Researcher: The target is Immunity protein 22 from Pseudomonadales, possibly just one domain of it: MPHPRQETLNHPDALDCTVYRPDEQDPDAEEQDLGDAKVLITGAFETPLDWDAHQREDYFGEEDPTHFVTAHIECLAKPATKAFFMAESGDYVAVQASLDEVVMYYVYDHEETDHGRHYVLIRDDEEL

The starting binder is a nanobody: EVQLVESGGGLVQAGGSLRLSCVASGIIAEDSWLAWYRQPPGNERDWVATIHLGDTEYADSVKGRFTVSRDNAKNTLYLQMNSLEPEDTATYYCWDYFRNIWGQGTLVTVSS

Modelled complex:
Amino acid sequence: MPHPRQETLNHPDALDCTVYRPDEQDPDAEEQDLGDAKVLITGAFETPLDWDAHQREDYFGEEDPTHFVTAHIECLAKPATKAFFMAESGDYVAVQASLDEVVMYYVYDHEETDHGRHYVLIRDDEEL
Amino acid sequence: EVQLVESGGGLVQAGGSLRLSCVASGIIAEDSWLAWYRQPPGNERDWVATIHLGDTEYADSVKGRFTVSRDNAKNTLYLQMNSLEPEDTATYYCWDYFRNIWGQGTLVTVSS
């Protein structure tokens, strides 16, 4: 099986992105630019089959379920160096969707798996 | 579920040496990044050293004094700490990047 980090960094569908972390102590401060990464959006988020309607409603809250996607995110810095980061819930991800288009995502959730950290992102529809 | 357990911490005089061990309860991928971090009292966790496939890197503050190594047969990561200074006082943690797991830490206190 390919190395999980290298699979994401080298994937032909992976996109360039930058991750930003809000300052929880000062909401008026600019978000911290954590640095550049690759994001691989793997599909629409699907709730576990054993959830009932109440569990799905609790998870999505007032957010549009169709905006939820699954992803892998790997920063460009080497693991365990000063510049290394892992995206966390509450971070913003500015994805370079094309040469002229940046699409904003919000990190909603993440879980550790045998294949690395899997993220659930919400597409930010501020253009709407 | 794989767990990491650090040991070898304790009280040591400045200028002394300690060797820390981090034993994994199961197989850690040979190509993962394994690292040591430390958290001084009242401060954030700081990176110390990393090993990946025999390649090592060190924070500037420990370079030349600390050596990270790995024994795959024993599932063990080591940190040899020489010429210890009071500023090295911290709880030391090992970390496996691929599983994103941390040990519980081992306390090192360096007295003058």
């Amino acid at each position: 099986m390919p190395h999980p980090r290298q699979e994401t960094l080298n994937h032909p569908d992976a996109l360039d992105c930058t991750v930003y972390r809000p300052d929880e102590q000062d909401p008026d401060a600019e978000e911290q630019d954590l640095g550049d990464a690759k994001v691989l959006i793997t599909g629409a988020f699907e709730t576990p089959l054993d959830w009932d309607a109440h569990q799905r409603e609790d998870y999505f809250g007032e957010e549009d379920p169709t905006h939820f996607v699954t992803a892998h995110i790997e920063c460009l810095a080497k693991p365990a160096t000063k510049a290394f980061f892992m995206a966390e819930s509450g971070d913003y991800v500015a994805v370079q969707a094309s040469l002229d288009e940046v699409v904003m995502y919000y990190v909603y959730d993440h879980e550790e798996t045998d294949h690395g950290r899997h993220y659930v992102l919400i597409r930010d529809d501020e253009e709407l | 579920e794989v767990q990491l357990v650090e040991s070898g911490g304790g009280l040591v005089q400045a200028g002394g040496s300690l060797r820390l061990s981090c034993v994994a309860s199961g197989i850690i991928a040979e190509d993962s990044w394994l690292a040591w971090y430390r958290q001084p009292p009242g401060n954030e966790r700081d990176w110390v050293a990393t090993i990946h496939l025999g390649d090592t890197e060190y924070a500037d503050s420990v370079k030349g004094r600390f050596t990270v190594s790995r024994d795959n047969a024993k599932n063990t990561l080591y940190l040899q700490m020489n010429s210890l200074e009071p500023e090295d006082t911290a709880t030391y943690y090992c970390w496996d990047y691929f599983r994103n797991i941390w040990g519980q830490g081992t306390l090192v206190t360096v007295s003058s």

Where do they meet?

Modeller: All structures and binding effects here are inferred by computation, not observed. Numbering runs sequentially along each chain rather than following an antibody scheme. The site includes the target's N-terminus, Glu74, the loop from Lys78 to Met86, and the stretch from Glu112 to Arg117. All three binder CDRs take part, while framework residues Tyr37 and Trp47 rest against target Ala80.

Researcher: What does Asp31→Glu + Ala35→Gly + Arg99→Ser do to the binder?

Modeller: Asp31 lies against target His3, Ala35 grazes target Ala80, and Arg99 forms a salt bridge with target Asp114. Predicted affinity is about unchanged, so the starting design remains the baseline. Glu31 only brushes His3 and Ser99 has no lasting partner, while binder Trp47 gains target Lys82. The salt bridge may be dispensable, or its loss offset.

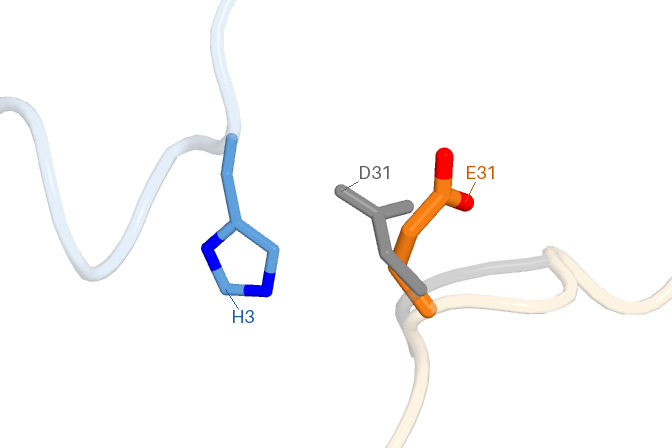
Asp31→Glu beside target His3, with the old side chain gray, the new one orange and the target's residues blue. These views use one predicted model apiece and draw its polar contacts as dashes; the description keeps to bonds found in a majority of the models.

Researcher: What about Tyr97→Arg + Phe98→Leu + Asn100→Asp, all in CDR3?

Modeller: Tyr97 touches target Arg5, Pro79, Phe84 and Met86 and hydrogen-bonds to Glu74. Phe98 covers target His3 and Pro4, while Asn100 meets target Met86 and hydrogen-bonds to Glu112. The variant is expected to be a much weaker binder and cannot be placed reliably. Like charges may repel: arginine near Arg5, aspartate near Glu112.

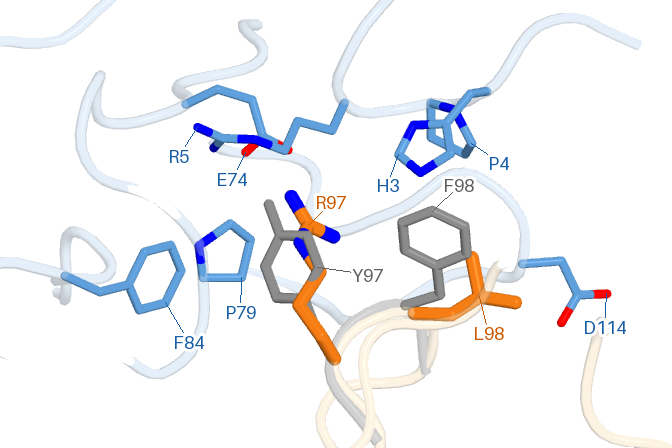
Tyr97→Arg and Phe98→Leu overlaid on the baseline pose, near target His3, Arg5 and Phe84.

Researcher: And Arg99→Tyr + Asn100→Ser?

Modeller: The original pair makes polar links to target Asp114 and Glu112. Replacing both is expected to reduce affinity. The new contacts are uncertain, but serine may be too short to reach Glu112, or tyrosine may fit poorly.

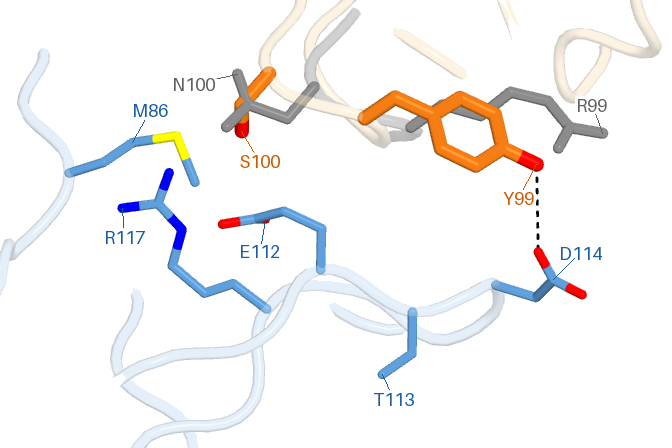
Arg99→Tyr and Asn100→Ser near target Met86, Glu112 and Asp114.

Researcher: How does Asp31→Glu + Thr50→His + Tyr97→Arg fare?

Modeller: Thr50, in CDR2, hydrogen-bonds to the backbone of target Ala80. Asp31 meets target His3, and Tyr97 lies against target Pro79 and Phe84. This trial is far inferior by the score, with no dependable geometry. Losing the tyrosine ring could be costly, and histidine could crowd Ala80.

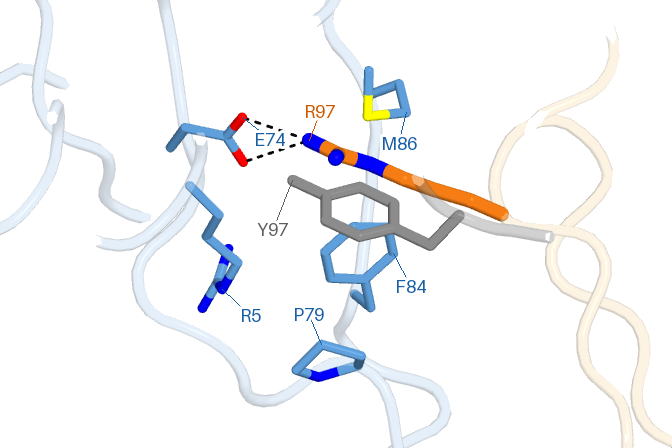
Tyr97→Arg among target Arg5, Glu74, Pro79 and Phe84.

Researcher: What happens with Glu57→Tyr + Tyr97→Arg + Arg99→Gln?

Modeller: Glu57 and Arg99 pair with the charges of target Lys78 and Asp114, and Tyr97 bonds to target Glu74. The edits are expected to reduce affinity sharply. No clear binding mode emerges; giving up both salt bridges along with the ring probably leaves too little to hold the nanobody in place.

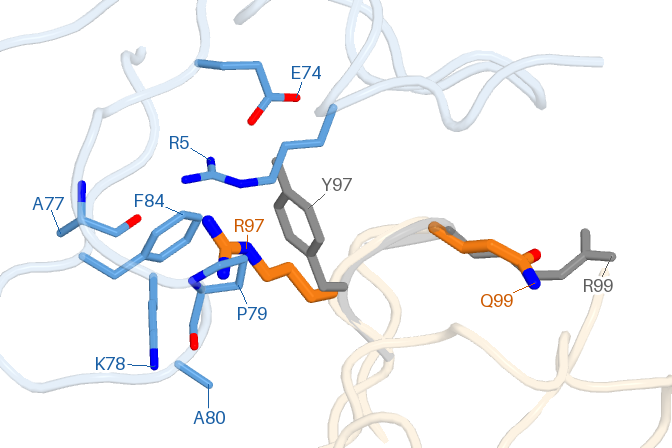
Tyr97→Arg and Arg99→Gln overlaid on the baseline pose, with target Arg5, Glu74 and Pro79.

Researcher: And Asp31→Asn + Trp95→Phe?

Modeller: Asp31 contacts target His3, while Trp95 in CDR3 presses against target Ala80 and Phe84. The result is expected to be a far weaker binder, and its placement is unresolved. Phenylalanine is still aromatic but may not fill the space that tryptophan's larger ring occupies, though neither edit is isolated.

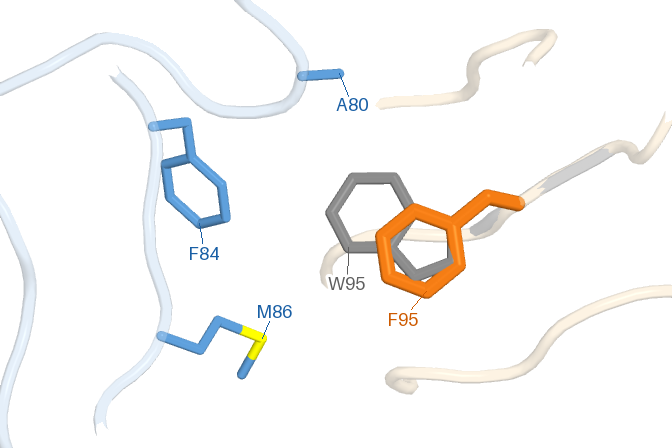
Trp95→Phe overlaid on the baseline pose, beside target Ala80, Phe84 and Met86.

Researcher: What of Glu57→Ser + Trp95→Phe + Phe98→Ile?

Modeller: Their original target partners are, respectively, Lys78, Ala80 with Phe84, and His3 with Pro4. By the score, the combination is greatly inferior. Its contacts cannot be trusted, but another large drop involving Trp95→Phe suggests that ring size matters there.

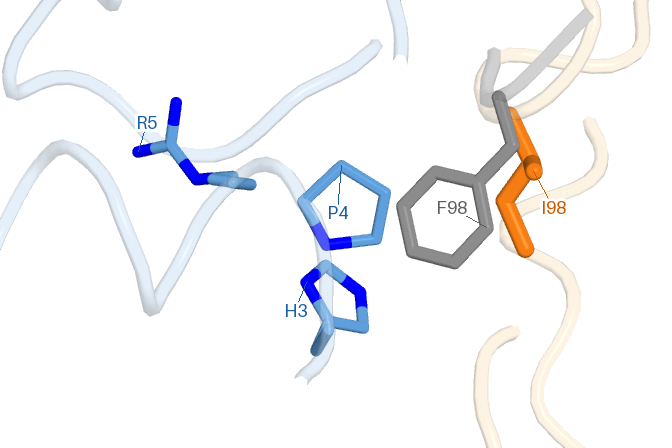
Phe98→Ile overlaid on the baseline pose, beside target His3, Pro4 and Arg5.

Researcher: How about Trp33→Leu + Tyr97→Asn?

Modeller: Trp33, in CDR1, shares target Arg5 and Pro79 with Tyr97. These edits are expected to reduce affinity greatly, and they leave the pose in doubt. Flat aromatic faces suit both proline rings and arginine's charged end, and the smaller replacements probably cannot reproduce that fit.

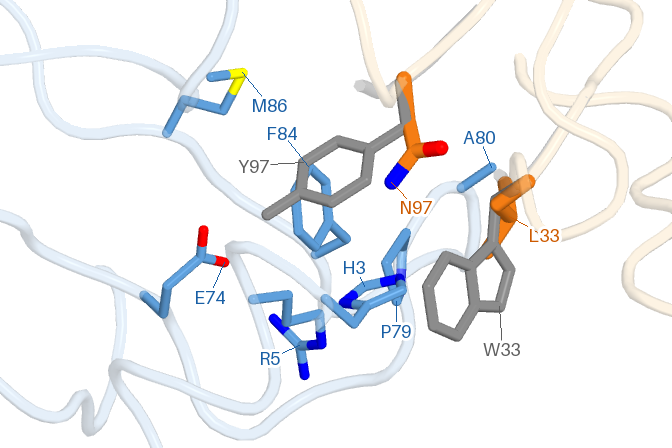
Trp33→Leu and Tyr97→Asn overlaid on the baseline pose, around target Arg5 and Pro79.

Researcher: And Trp33→Tyr + Tyr97→Leu + Phe98→Ile?

Modeller: Together the original rings cover the target from His3 to Arg5, plus Pro79, Phe84 and Met86. The variant is expected to be a weaker binder, though the drop is smaller than in the previous trial. Keeping a ring at 33 and a nonpolar group at 97 might soften the loss, but there is no reliable structure to confirm it.

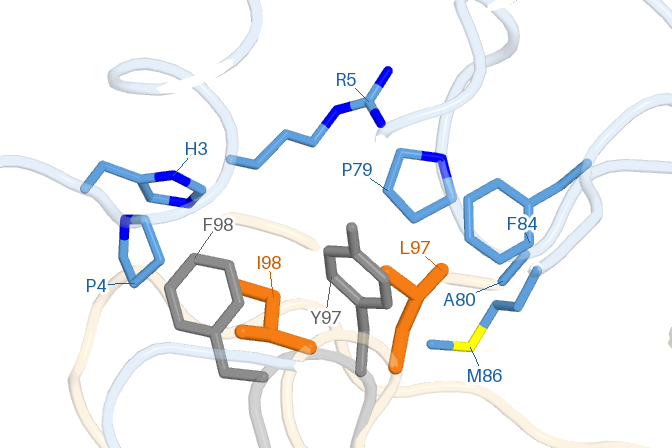
Tyr97→Leu and Phe98→Ile overlaid on the baseline pose, near target His3, Pro79 and Phe84.

Researcher: What does Asp31→Asn + Tyr97→Val give?

Modeller: Asp31 sits on target His3, and Tyr97 reaches target Glu74 while touching Pro79 and Phe84. This pair is far inferior by the score. The arrangement is uncertain, but valine is short and has no hydroxyl, so it probably cannot span those partners.

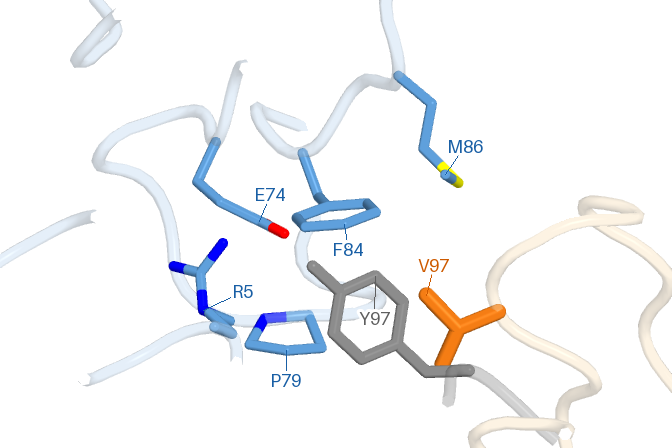
Tyr97→Val among target Glu74, Pro79 and Phe84.

Researcher: And Asp31→Arg + Tyr97→Asp + Phe98→Asn?

Modeller: Asp31 and Phe98 both touch target His3, and Tyr97 bonds to target Glu74. A much weaker binder is expected, with no settled pose. Two rings are lost, and the new aspartate may repel Glu74. The baseline is still the starting design.

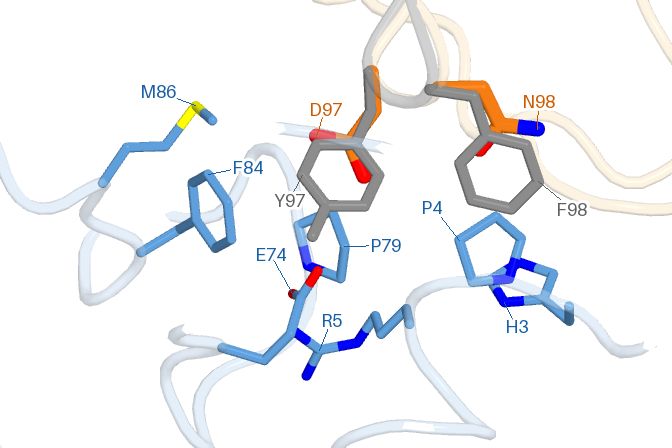
Tyr97→Asp and Phe98→Asn overlaid on the baseline pose, near target His3, Arg5 and Glu74.

Researcher: What about Thr50→Gly + Phe98→Thr + Arg99→Lys?

Modeller: Thr50 bonds to the target's Ala80 backbone, Phe98 rests on target His3 and Pro4, and Arg99 pairs with target Asp114. This variant is expected to be a much stronger binder and becomes the baseline.

Thr98 now hydrogen-bonds to His3, and Lys99 keeps the salt bridge. Gly50 hardly reaches Ala80, but binder Trp33 and Ala35 close against that residue, and binder Trp47 gains target Lys82. Removing a side chain may let the target loop settle deeper, while threonine offers histidine a polar partner. No single edit can take the credit.

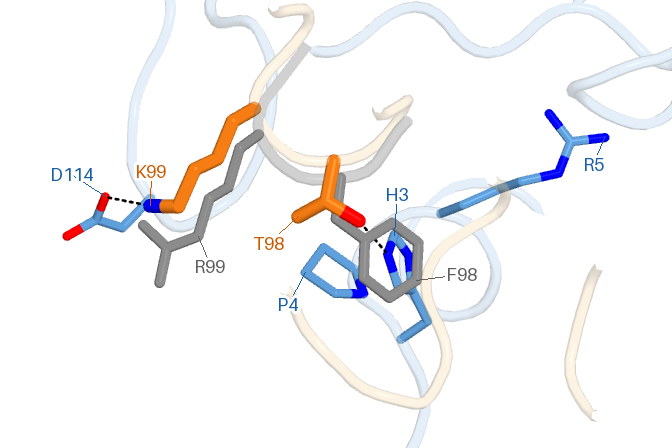
Phe98→Thr and Arg99→Lys with target His3, Pro4 and Asp114.

Researcher: How does Asp31→Asn + Leu34→Tyr fare on that baseline?

Modeller: Here Asp31 only skims target Met1 and His3, as Leu34 does target Ala80. The edits are expected to enhance affinity, and both join the baseline. Asn31 hydrogen-bonds to the Met1 backbone and lies against His3, perhaps because its amide can donate a hydrogen bond where aspartate cannot. Tyr34 remains marginal to the interface, so contacts do not explain any contribution it makes. The earlier losses involving Asp31→Asn may have come from its companion edits.

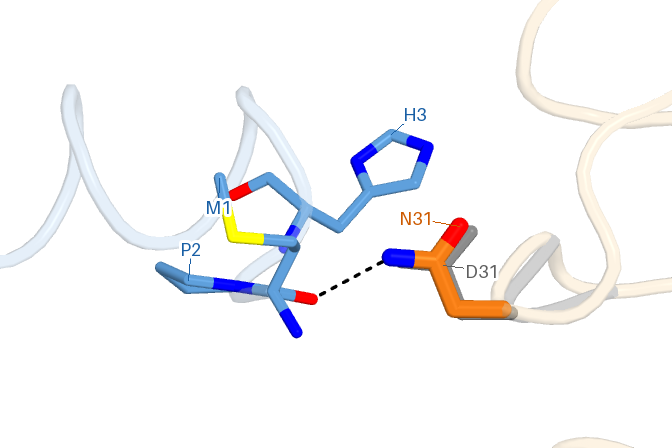
Asp31→Asn beside target Met1, Pro2 and His3.

Researcher: And Ser32→Phe + Gly50→Leu?

Modeller: Ser32 has only slight contact with target His3, and Gly50 with target Ala80. The variant is far inferior by the score and has no trustworthy pose. Both edits add bulk, and leucine may refill the room that glycine opens for the target loop. Light contact need not mean spare space.

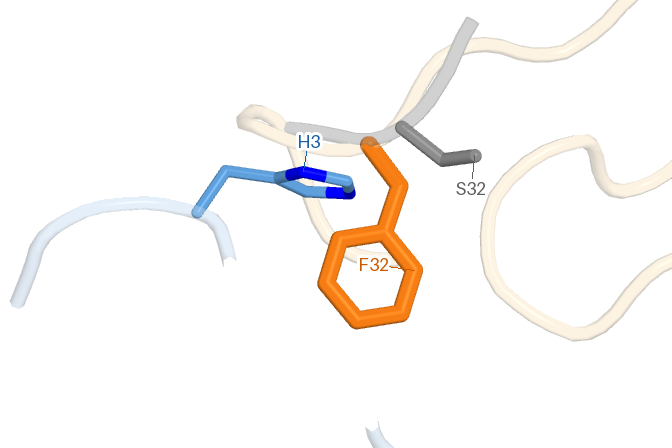
Ser32→Phe near target His3.

Researcher: What happens with Asn31→Leu + Tyr97→Met?

Modeller: Asn31 bonds to the target's Met1 backbone, and Tyr97 to target Glu74 while touching His3, Arg5, Pro79 and Phe84. The pair is expected to reduce affinity markedly. The new geometry is unclear, but these nonpolar replacements probably forfeit both hydrogen bonds as well as the ring's fit.

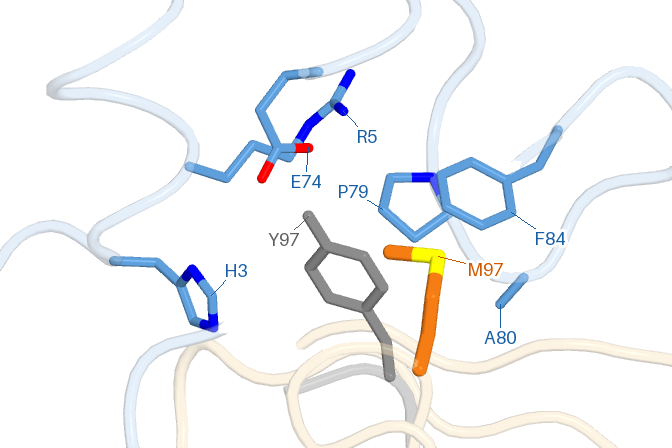
Tyr97→Met overlaid on the baseline pose, among target Arg5, Glu74, Pro79 and Phe84.

Researcher: And Glu57→Leu + Lys99→Tyr + Asn100→His?

Modeller: Glu57 now rests on target Thr81, Lys99 pairs with target Asp114, and Asn100 touches target Met86 and bonds to Glu112. This is expected to be a far weaker binder, so the baseline stands. Leu57 and Tyr99 scarcely reach those partners, His100 keeps only Met86, and binder Trp33 loses target Ala80. Losing both links to the acidic stretch is a plausible cause.

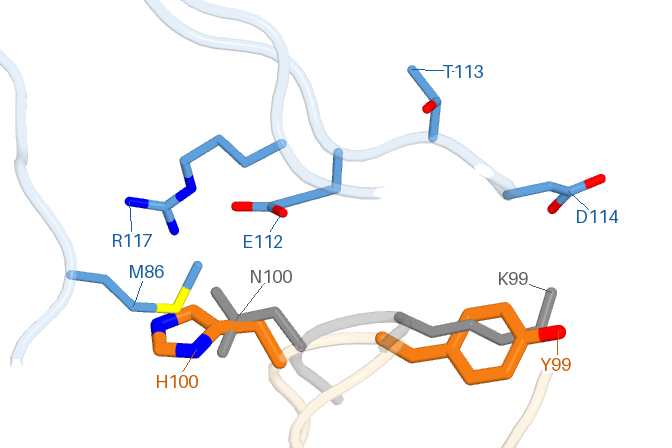
Lys99→Tyr and Asn100→His near target Met86, Glu112 and Asp114.

Researcher: Which design is best overall?

Modeller: The one carrying Asp31→Asn + Leu34→Tyr + Thr50→Gly + Phe98→Thr + Arg99→Lys. It is expected to be a much stronger binder than the start, with moderate confidence in its modelled interface. Its sequence is: EVQLVESGGGLVQAGGSLRLSCVASGIIAENSWYAWYRQPPGNERDWVAGIHLGDTEYADSVKGRFTVSRDNAKNTLYLQMNSLEPEDTATYYCWDYTKNIWGQGTLVTVSS

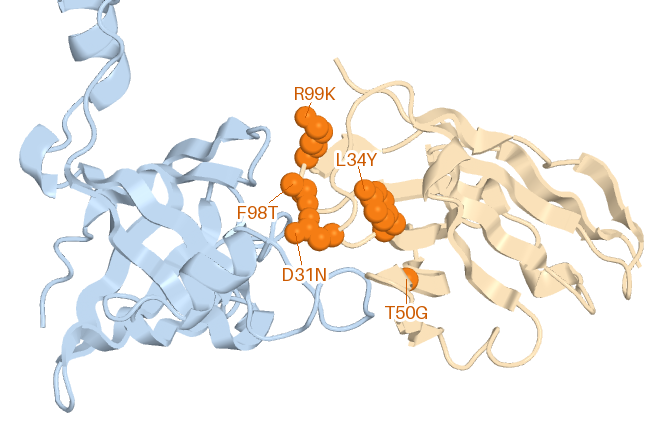
The whole final complex, with the target pale blue, the binder pale orange and side chains that differ from the start as orange spheres.

Researcher: What does this target want from a binder?

Modeller: The predictions favor an aromatic core of binder Trp33, Trp95 and Tyr97 around target Arg5, Pro79, Ala80 and Phe84, with Tyr97 bonding to target Glu74 and binder Trp47 holding the Ala80 backbone. Beside that core they favor glycine at binder position 50.

Around it, they favor polar partners: Asn31 for the target's Met1 backbone, Thr98 for target His3 and, backbone to backbone, Gly116, and Asn100 for target Glu112. Lys99 suits target Asp114, though that charge seems less essential.

They argue against replacing Tyr97, shrinking Trp33 or Trp95, adding bulk at binder positions 32 and 50, or dropping both links to the acidic stretch. Since every trial combines edits, each of these single-position preferences remains an inference.